The surface this binder covers is built from loops and a helical stretch, with tryptophans, a tyrosine and valines set among polar and charged side chains. It belongs to an SRPBCC domain-containing protein from an Actinomycetes bacterium, and the binder is a 126-residue nanobody. Every structure and binding effect described here is computed, and none is measured.

Target sequence: MSTMEALPPIRKSITVDAPVATAFETFTRGMGSWWPAGSHSIHEGRVEEVVFDEKAGGRVFERTATGEEEDWADVLAWDPPNGFTLLWRVNPERGATEVEVRFTPQGEGTRVDLEHRGWDAIGDAEGRTGYDNGWDFVLRRYSEASTSE

Starting nanobody: QVQLQESGGGLVQAGGSLRLSCAASERTISGYDVGWFRQGPGKEREFAAAIWWSGDRTYYADSVKGRFTISRDNDKNTVYLQMNSLKPDDTAVYYCAAGEGGLVSPSRVEDDYDYWGQGTQVTVSS

Backbone model:
């Protein structure tokens, strides 16, 4: 490992074939429809829903049919339909990071820009690498769900 | 491309213990989730255990929970599966697999794993 060099934010950009409000809703309220909660969740097959509280001070969390909840994030900023910022805290022993997602009109579709930052502050190079790869997978699932087909 | 090699399999009597190792080469295992899957005689391959890229979250199939412990040592580029209280039903070829890091948890689904070892045989005799 070369050093404690700066760990810059993860930045991803995609374009989806949906208006801004729809792209925003699919990412947030609709997260449960495209997130692979059966295998990419704390409670796997027991997860009944993924909940995105649509307000600053809300939570993003999974819930089982029997009512167990597991938090993924706190909503730090809520600016529909333009964006939101999360305090991502699924891995509390390594510290929390911030995920900001912005939605901008682009032609008849939407440009979605994601920034996951705070890696340098917590010194977590391993986390940055894992999430950099993981967001590619997740955003592909989101993009597929955002296509009207 | 990360390449994986399992070791530590063998013959053990019921009630015994084995520790499997999954050594990575060509690339670091850092940033990857790692899972152990097993295939018993005449059965489909099934999930046994997984560990998140961070090491902080682990999952086990119900059939091995409480008996198996998965761990990782990124400095040695290796993941381990400690198997205690072994039963004849644990007889299988054990494969380790690596996949891109999950955002919440490691995947327990084999199709989400991109890189696979060749497997190591574990045989538990009564």
């Amino acid at each position: 490992m070369s050093t404690m060099e700066a760990l810059p934010p993860i930045r991803k950009s995609i374009t989806v074939d949906a208006p801004v409000a729809t792209a925003f809703e699919t990412f947030t309220r609709g997260m449960g429809s495209w997130w692979p909660a059966g295998s990419h969740s704390i409670h796997e097959g027991r997860v009944e829903e993924v909940v995105f509280d649509e307000k600053a001070g809300g939570r993003v969390f999974e819930r089982t049919a029997t009512g167990e909840e597991e938090d993924w994030a706190d909503v730090l900023a809520w600016d529909p339909p333009n964006g939101f910022t999360l305090l991502w805290r699924v891995n509390p022993e390594r510290g929390a990071t911030e995920v900001e997602v912005r939605f901008t009109p682009q032609g008849e579709g939407t440009r979605v820009d994601l920034e996951h930052r705070g890696w340098d502050a917590i010194g977590d190079a391993e986390g940055r690498t894992g999430y950099d790869n993981g967001w590619d997978f997740v955003l592909r699932r989101y993009s597929e769900a955002s296509t009207s087909e | 491309q990360v390449q994986l090699q399992e070791s530590g399999g063998g013959l053990v009597q019921a009630g015994g213990s084995l520790r499997l190792s999954c050594a990575a080469s060509e690339r670091t295992i850092s940033g990857y989730d790692v899972g152990w899957f097993r295939q018993g005689p005449g059965k489909e391959r099934e999930f046994a255990a997984a560990i998140w890229w961070s090491g902080d979250r682990t999952y086990y199939a119900d059939s091995v929970k409480g008996r198996f412990t998965i761990s990782r040592d990124n400095d040695k580029n290796t993941v381990y599966l400690q198997m205690n209280s072994l039963k004849p039903d644990d007889t299988a070829v054990y494969y380790c697999a690596a996949g891109e890091g999950g955002l919440v948890s490691p995947s327990r689904v084999e199709d989400d794993y991109d890189y696979w070892g060749q497997g190591t045989q574990v045989t538990v005799s009564s």

Numbering runs sequentially along each chain, without an antibody scheme. At the start, the binder's CDR2 lies against target I42, V90, N91 and R94, while CDR3 sets L103 and V104 against aromatic and aliphatic side chains and follows the target's S39 to E44 loop. Each variant carries substitutions in the best nanobody so far, called the template.

W53T/D56S/Y59L/E100N is predicted to be strongly unfavorable for binding. In the template, W53 rests on target R94, E126, G127 and Y131, D56 hydrogen-bonds to target N91, and Y59 to the backbone of target I42. The variant cannot be placed reliably, so lost aromatic surface is only a plausible explanation.

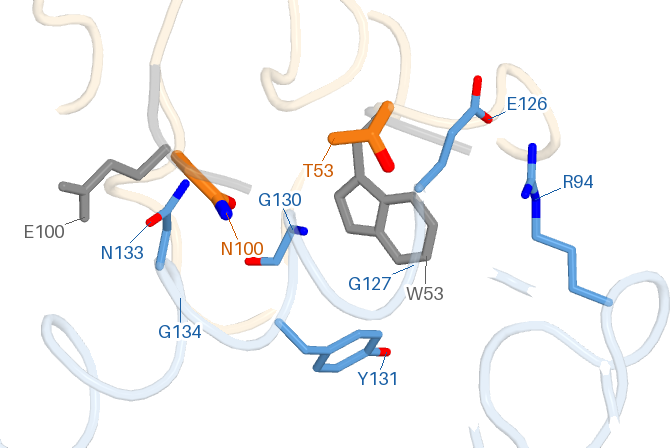
W53T/E100N is laid onto the template's pose near target R94, Y131 and N133, with old side chains gray, new ones orange and target residues blue. Throughout, dashed lines are the polar contacts of just the one model drawn; the text counts only contacts that most of the models share.

The modelled interaction of R57D/G102N loses much strength against the template. R57 leans on target I42 and hydrogen-bonds to the backbone of target V90, which a short, acidic aspartate is unlikely to reproduce. Asparagine also adds bulk where G102 grazes target H40. The new pose is uncertain, and either change could be responsible.

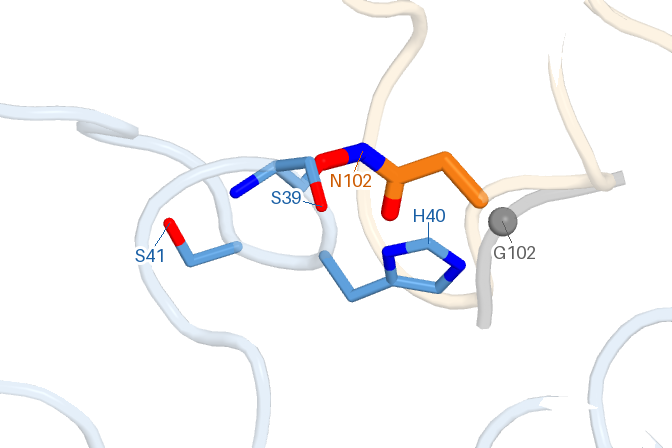
G102N is shown beside target S39, H40 and S41.

Next to the template, D56Y/R57S/Y59V/V104I is expected to bind far worse. Three hydrogen-bonding CDR2 residues change together, and V104 grows at a site bounded by target S41, I42, W72 and V90. Lost bonds or crowding could matter, but no dependable structure distinguishes them.

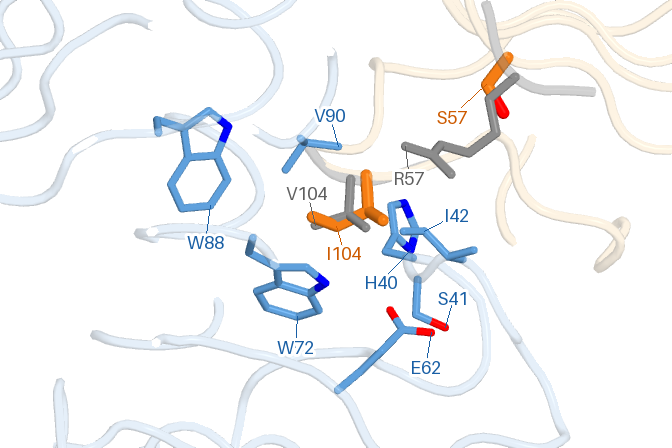
V104I/R57S is shown with target I42, W72 and V90.

For Y59W/G101Y, predicted binding deteriorates. Tryptophan lacks the hydroxyl that Y59 offers the backbone of target I42, and tyrosine puts a ring where G101 only brushes target G130 and G134. There may be too little room against the helix, although the variant's placement is unresolved.

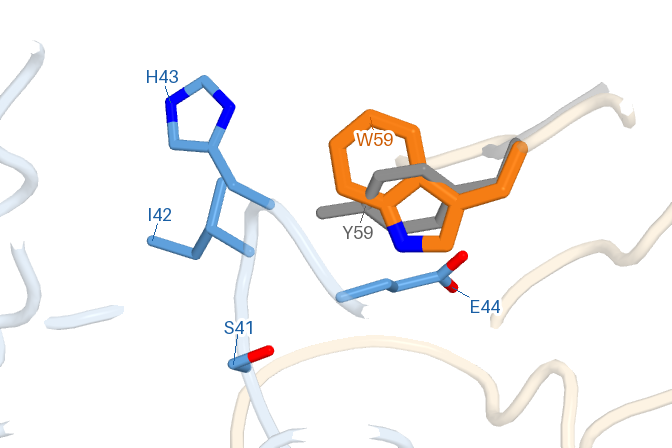
Y59W is shown along target S41 to E44.

With S30N/S54T/V104I/P106R, the computed association seems to deteriorate sharply. The substitutions affect S30 beside target E126, the hydrogen bond from S54 to target N91, and the hydrophobic contact of V104. Removing proline may also loosen CDR3. Without a trustworthy pose, the cause stays open.

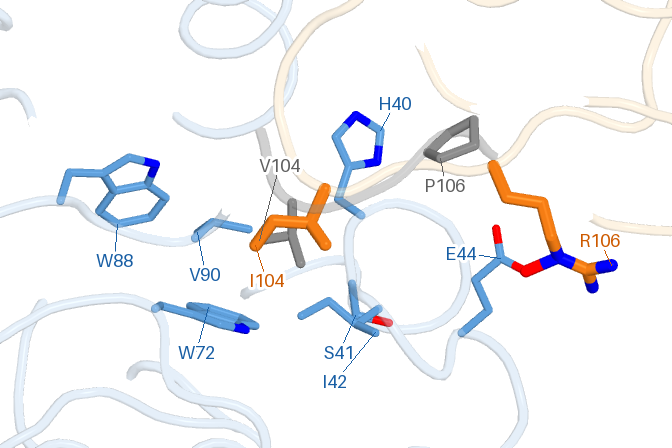
V104I/P106R is shown near target H40, I42 and W72.

D56G/E100N/S105A/R108S is unfavorable for predicted binding. G56 gives up the hydrogen bond to target N91, and N100 leaves target N133. A105 still touches target S41 but has no hydroxyl for its backbone, while S108 loses the salt bridge to target E44. These polar losses probably add up, and the starting nanobody remains the template.

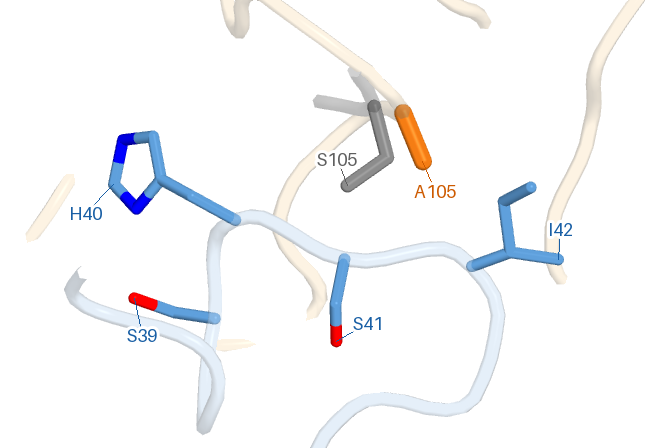
S105A is shown beside target S39 to I42.

The modelled interaction of G31Y/S54W/Y59F/D114E gains strength over the template. Y31 lies on target E126 and T129, which glycine hardly reached. W54 spreads across target V90, N91, R94, W119, G127 and Y131 and hydrogen-bonds to target D124. F59 loses tyrosine's hydrogen bond but covers target I42, H43 and E44, while E114 has no stable partner. Added aromatic packing is a likely reason, though no substitution is isolated. This variant becomes the template.

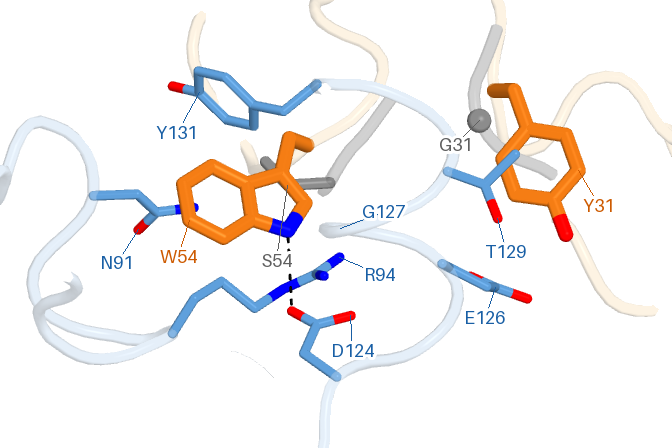
S54W/G31Y is shown with target N91, R94, D124, E126 and T129.

Compared with this template, Y31I/W52Y/F59I/L103M is predicted to bind far worse. I31 and I59 lose steady contact, and Y52 no longer settles on target V90 and N91 as tryptophan did. M103 keeps all of leucine's partners, which suggests that the damage lies in the three aromatic replacements.

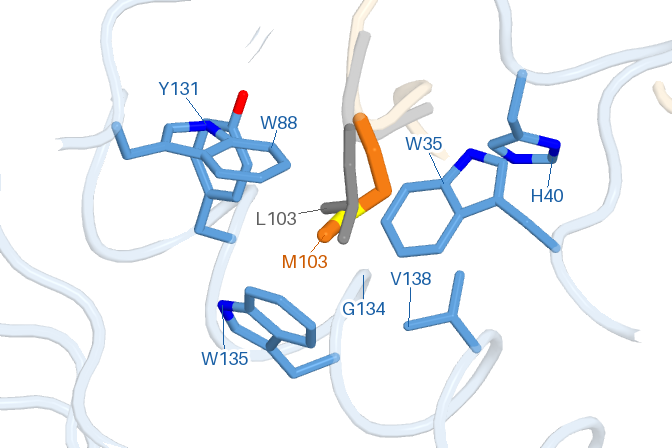
L103M is shown among target W35, Y131, W135 and V138.

For F59L/L103N/S105G/S107G, computed binding declines. N103 retains the backbone hydrogen bond to target Y131 but loses target W135 and V138, as might be expected of an amide in a hydrophobic site. L59 keeps only target E44, and the two glycines scarcely reach the target loop around H40. Packing thins in several places, so the cost may be shared.

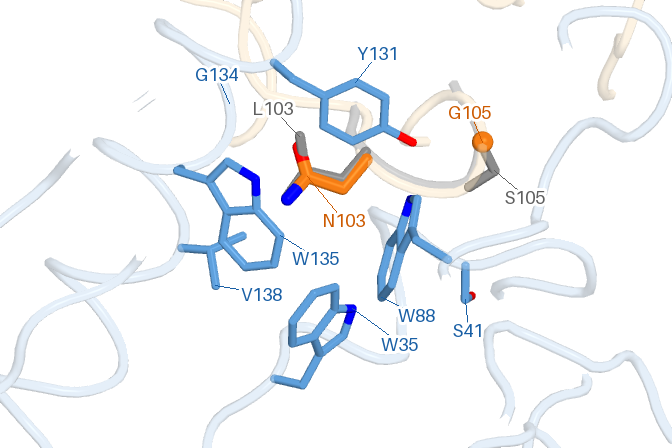
L103N/S105G is shown with target W35, S41, W135 and V138.

With S105G/R108W, the predicted association seems to improve. G105 loses its hydrogen bond to target S41, and W108 trades arginine's hydrogen bonds to target S41 and E44 for packing on target G38. Meanwhile V104 gains target H40 and S107 gains target S39. A glycine leaves backbone exposed for a flat ring to cover, and CDR3 may settle differently as a result. Both substitutions enter the template.

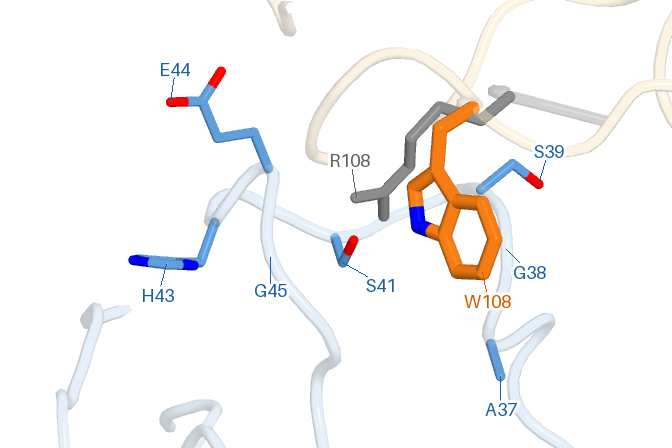
R108W is shown near target G38, S41 and E44.

D33M/E100A is predicted to be favorable for binding. A100 sits against target N133, which glutamate only grazed in the template, while position 33 makes no lasting contact before or after. Further along CDR3, D112 gains target P36 and a salt bridge to target R141, and the D111 backbone bonds to that same arginine. Removing two negative charges may help indirectly by repositioning the loop. Both substitutions are carried forward.

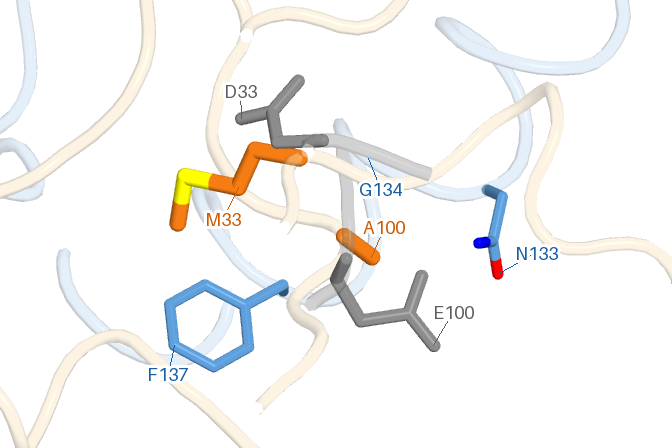
E100A/D33M is shown with target N133, G134 and F137.

The modelled interaction of S30R/W54Q keeps roughly the strength of the template, which stays unchanged. R30, like serine, only skims target E126. Q54 retains target R94 but loses the rest of tryptophan's broad footprint. The contacts do not explain this tolerance, and they warn against equating a large footprint with an essential residue.

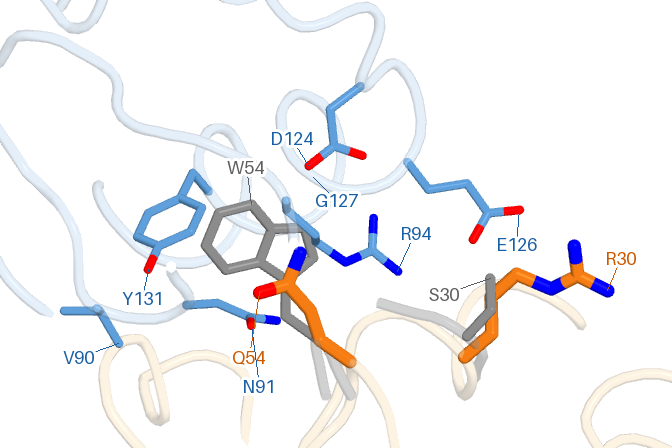
W54Q/S30R is shown near target N91, R94, D124 and E126.

Next to the template, S107F/W108Y is expected to bind far worse. S107 sits at the edge of target A37 and G38, and W108 by now rests on target A37. A new ring at 107 might crowd this loop, or the smaller ring at 108 might cover it poorly, but the pose is too uncertain to tell.

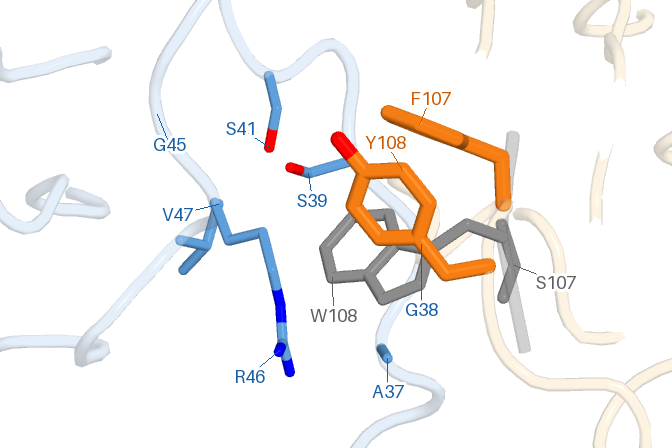
W108Y/S107F is laid onto the template's pose beside target A37, G38 and S39.

For Y32S/P106T, predicted binding deteriorates greatly. T106 gains backbone hydrogen bonds with target S39 and H40, yet Y31 loses target T129 and G130, and W53 loses target G127. Since Y32 and P106 hardly meet the target themselves, their role may be to hold the binding loops in shape.

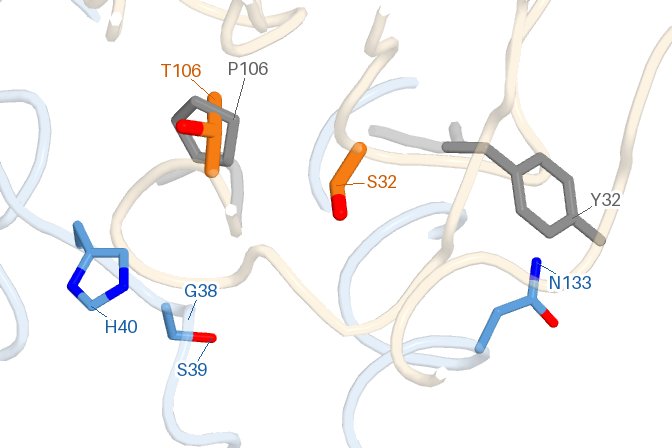
P106T/Y32S is shown with target G38, S39, H40 and N133.

With Y32W/W108S/V109M/D112S, the computed association seems to weaken. S108 hydrogen-bonds to the backbone of target G38, M109 lies on target G38 and S39, and W32 finds no steady partner. S112 gives up target P36, A37 and the salt bridge to R141. Although D111 takes over that salt bridge, the new contacts apparently do not repay the losses.

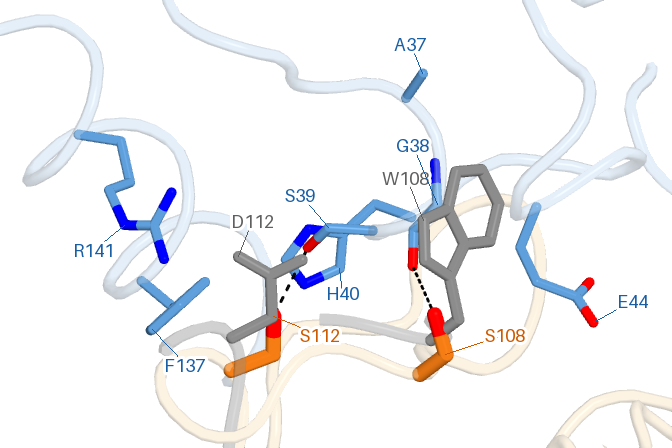
D112S/W108S is shown near target A37, G38 and R141.

S30K/Y31N/G55Q/D111E is strongly unfavorable for predicted binding. K30 gains a salt bridge to target E126 and Q55 reaches target N91. However, N31 loses the ring's packing on target E126, T129 and G130, and E111 loses the backbone hydrogen bond to target R141. An exposed salt bridge competes with water and may be poor compensation.

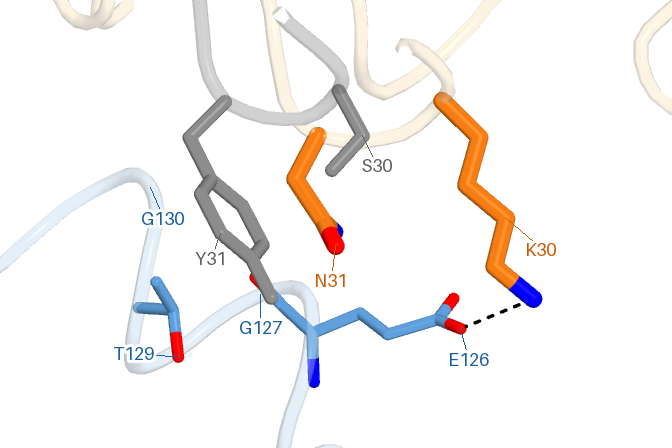
Y31N/S30K is shown beside target E126, T129 and G130.

Against the template, L103F/V104P/G105M/D111S is predicted to bind far worse. F103 keeps leucine's packing partners and adds target W88, but its backbone hydrogen bond moves from target Y131 to W35. P104 loses target W35, S39 and W88, M105 adds little, and S111 leaves target R141. A larger ring beside a rigid proline plausibly distorts this part of CDR3.

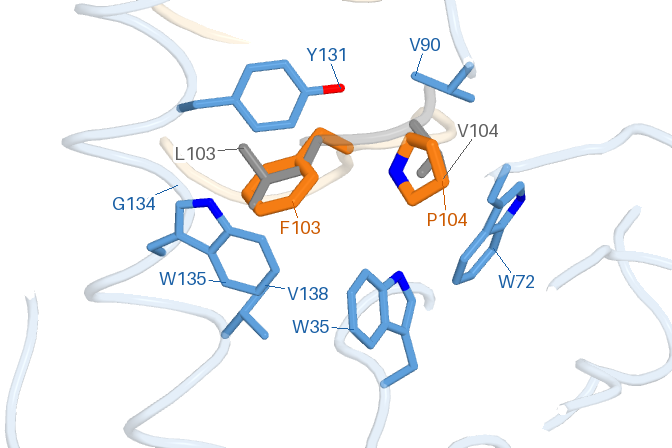
L103F/V104P is shown among target W35, W72, V90 and Y131.

The best design overall is G31Y/D33M/S54W/Y59F/E100A/S105G/R108W/D114E. It is predicted to bind far better than the starting nanobody, and its interface is modelled with confidence.

Final sequence: QVQLQESGGGLVQAGGSLRLSCAASERTISYYMVGWFRQGPGKEREFAAAIWWWGDRTFYADSVKGRFTISRDNDKNTVYLQMNSLKPDDTAVYYCAAGAGGLVGPSWVEDDYEYWGQGTQVTVSS

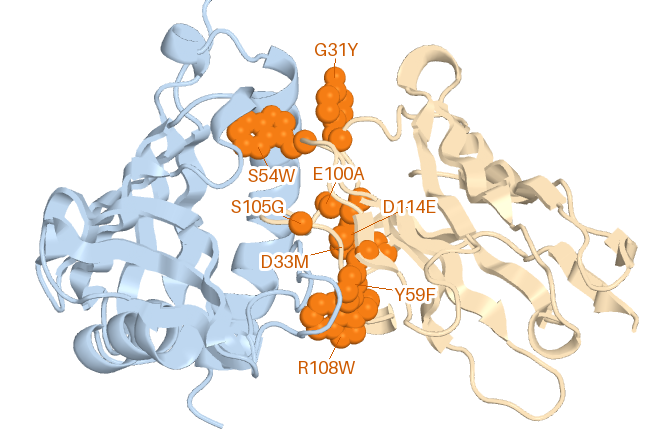
The whole final complex is shown with the target pale blue, the binder pale orange and side chains that differ from the start as orange spheres.

The predictions favor aliphatic side chains at the center of CDR3: L103 against target W35, Y131, W135 and V138, and V104 against target W35, W72, W88 and V90. Around them they favor aromatic cover, with Y31 and W53 on the target helix near G130, W52 on target V90 and N91, F59 on target S41 and W108 on target A37. Position 54 looks more permissive, since glutamine serves about as well as tryptophan when paired with S30R.

The favored polar contacts come from R57, which bonds to target H40 and the V90 backbone, and from acidic residues late in CDR3, with D112 facing target R141 and E114 facing target R140. Small residues at 100 and 105 accompany the improvements.

The predictions discourage stripping the rings from 31, 53 or 59, placing a polar residue at 103 or proline at 104, and disturbing possible loop supports such as Y32 and P106. Because every variant combines substitutions, these preferences are firmer for the combinations than for any single position.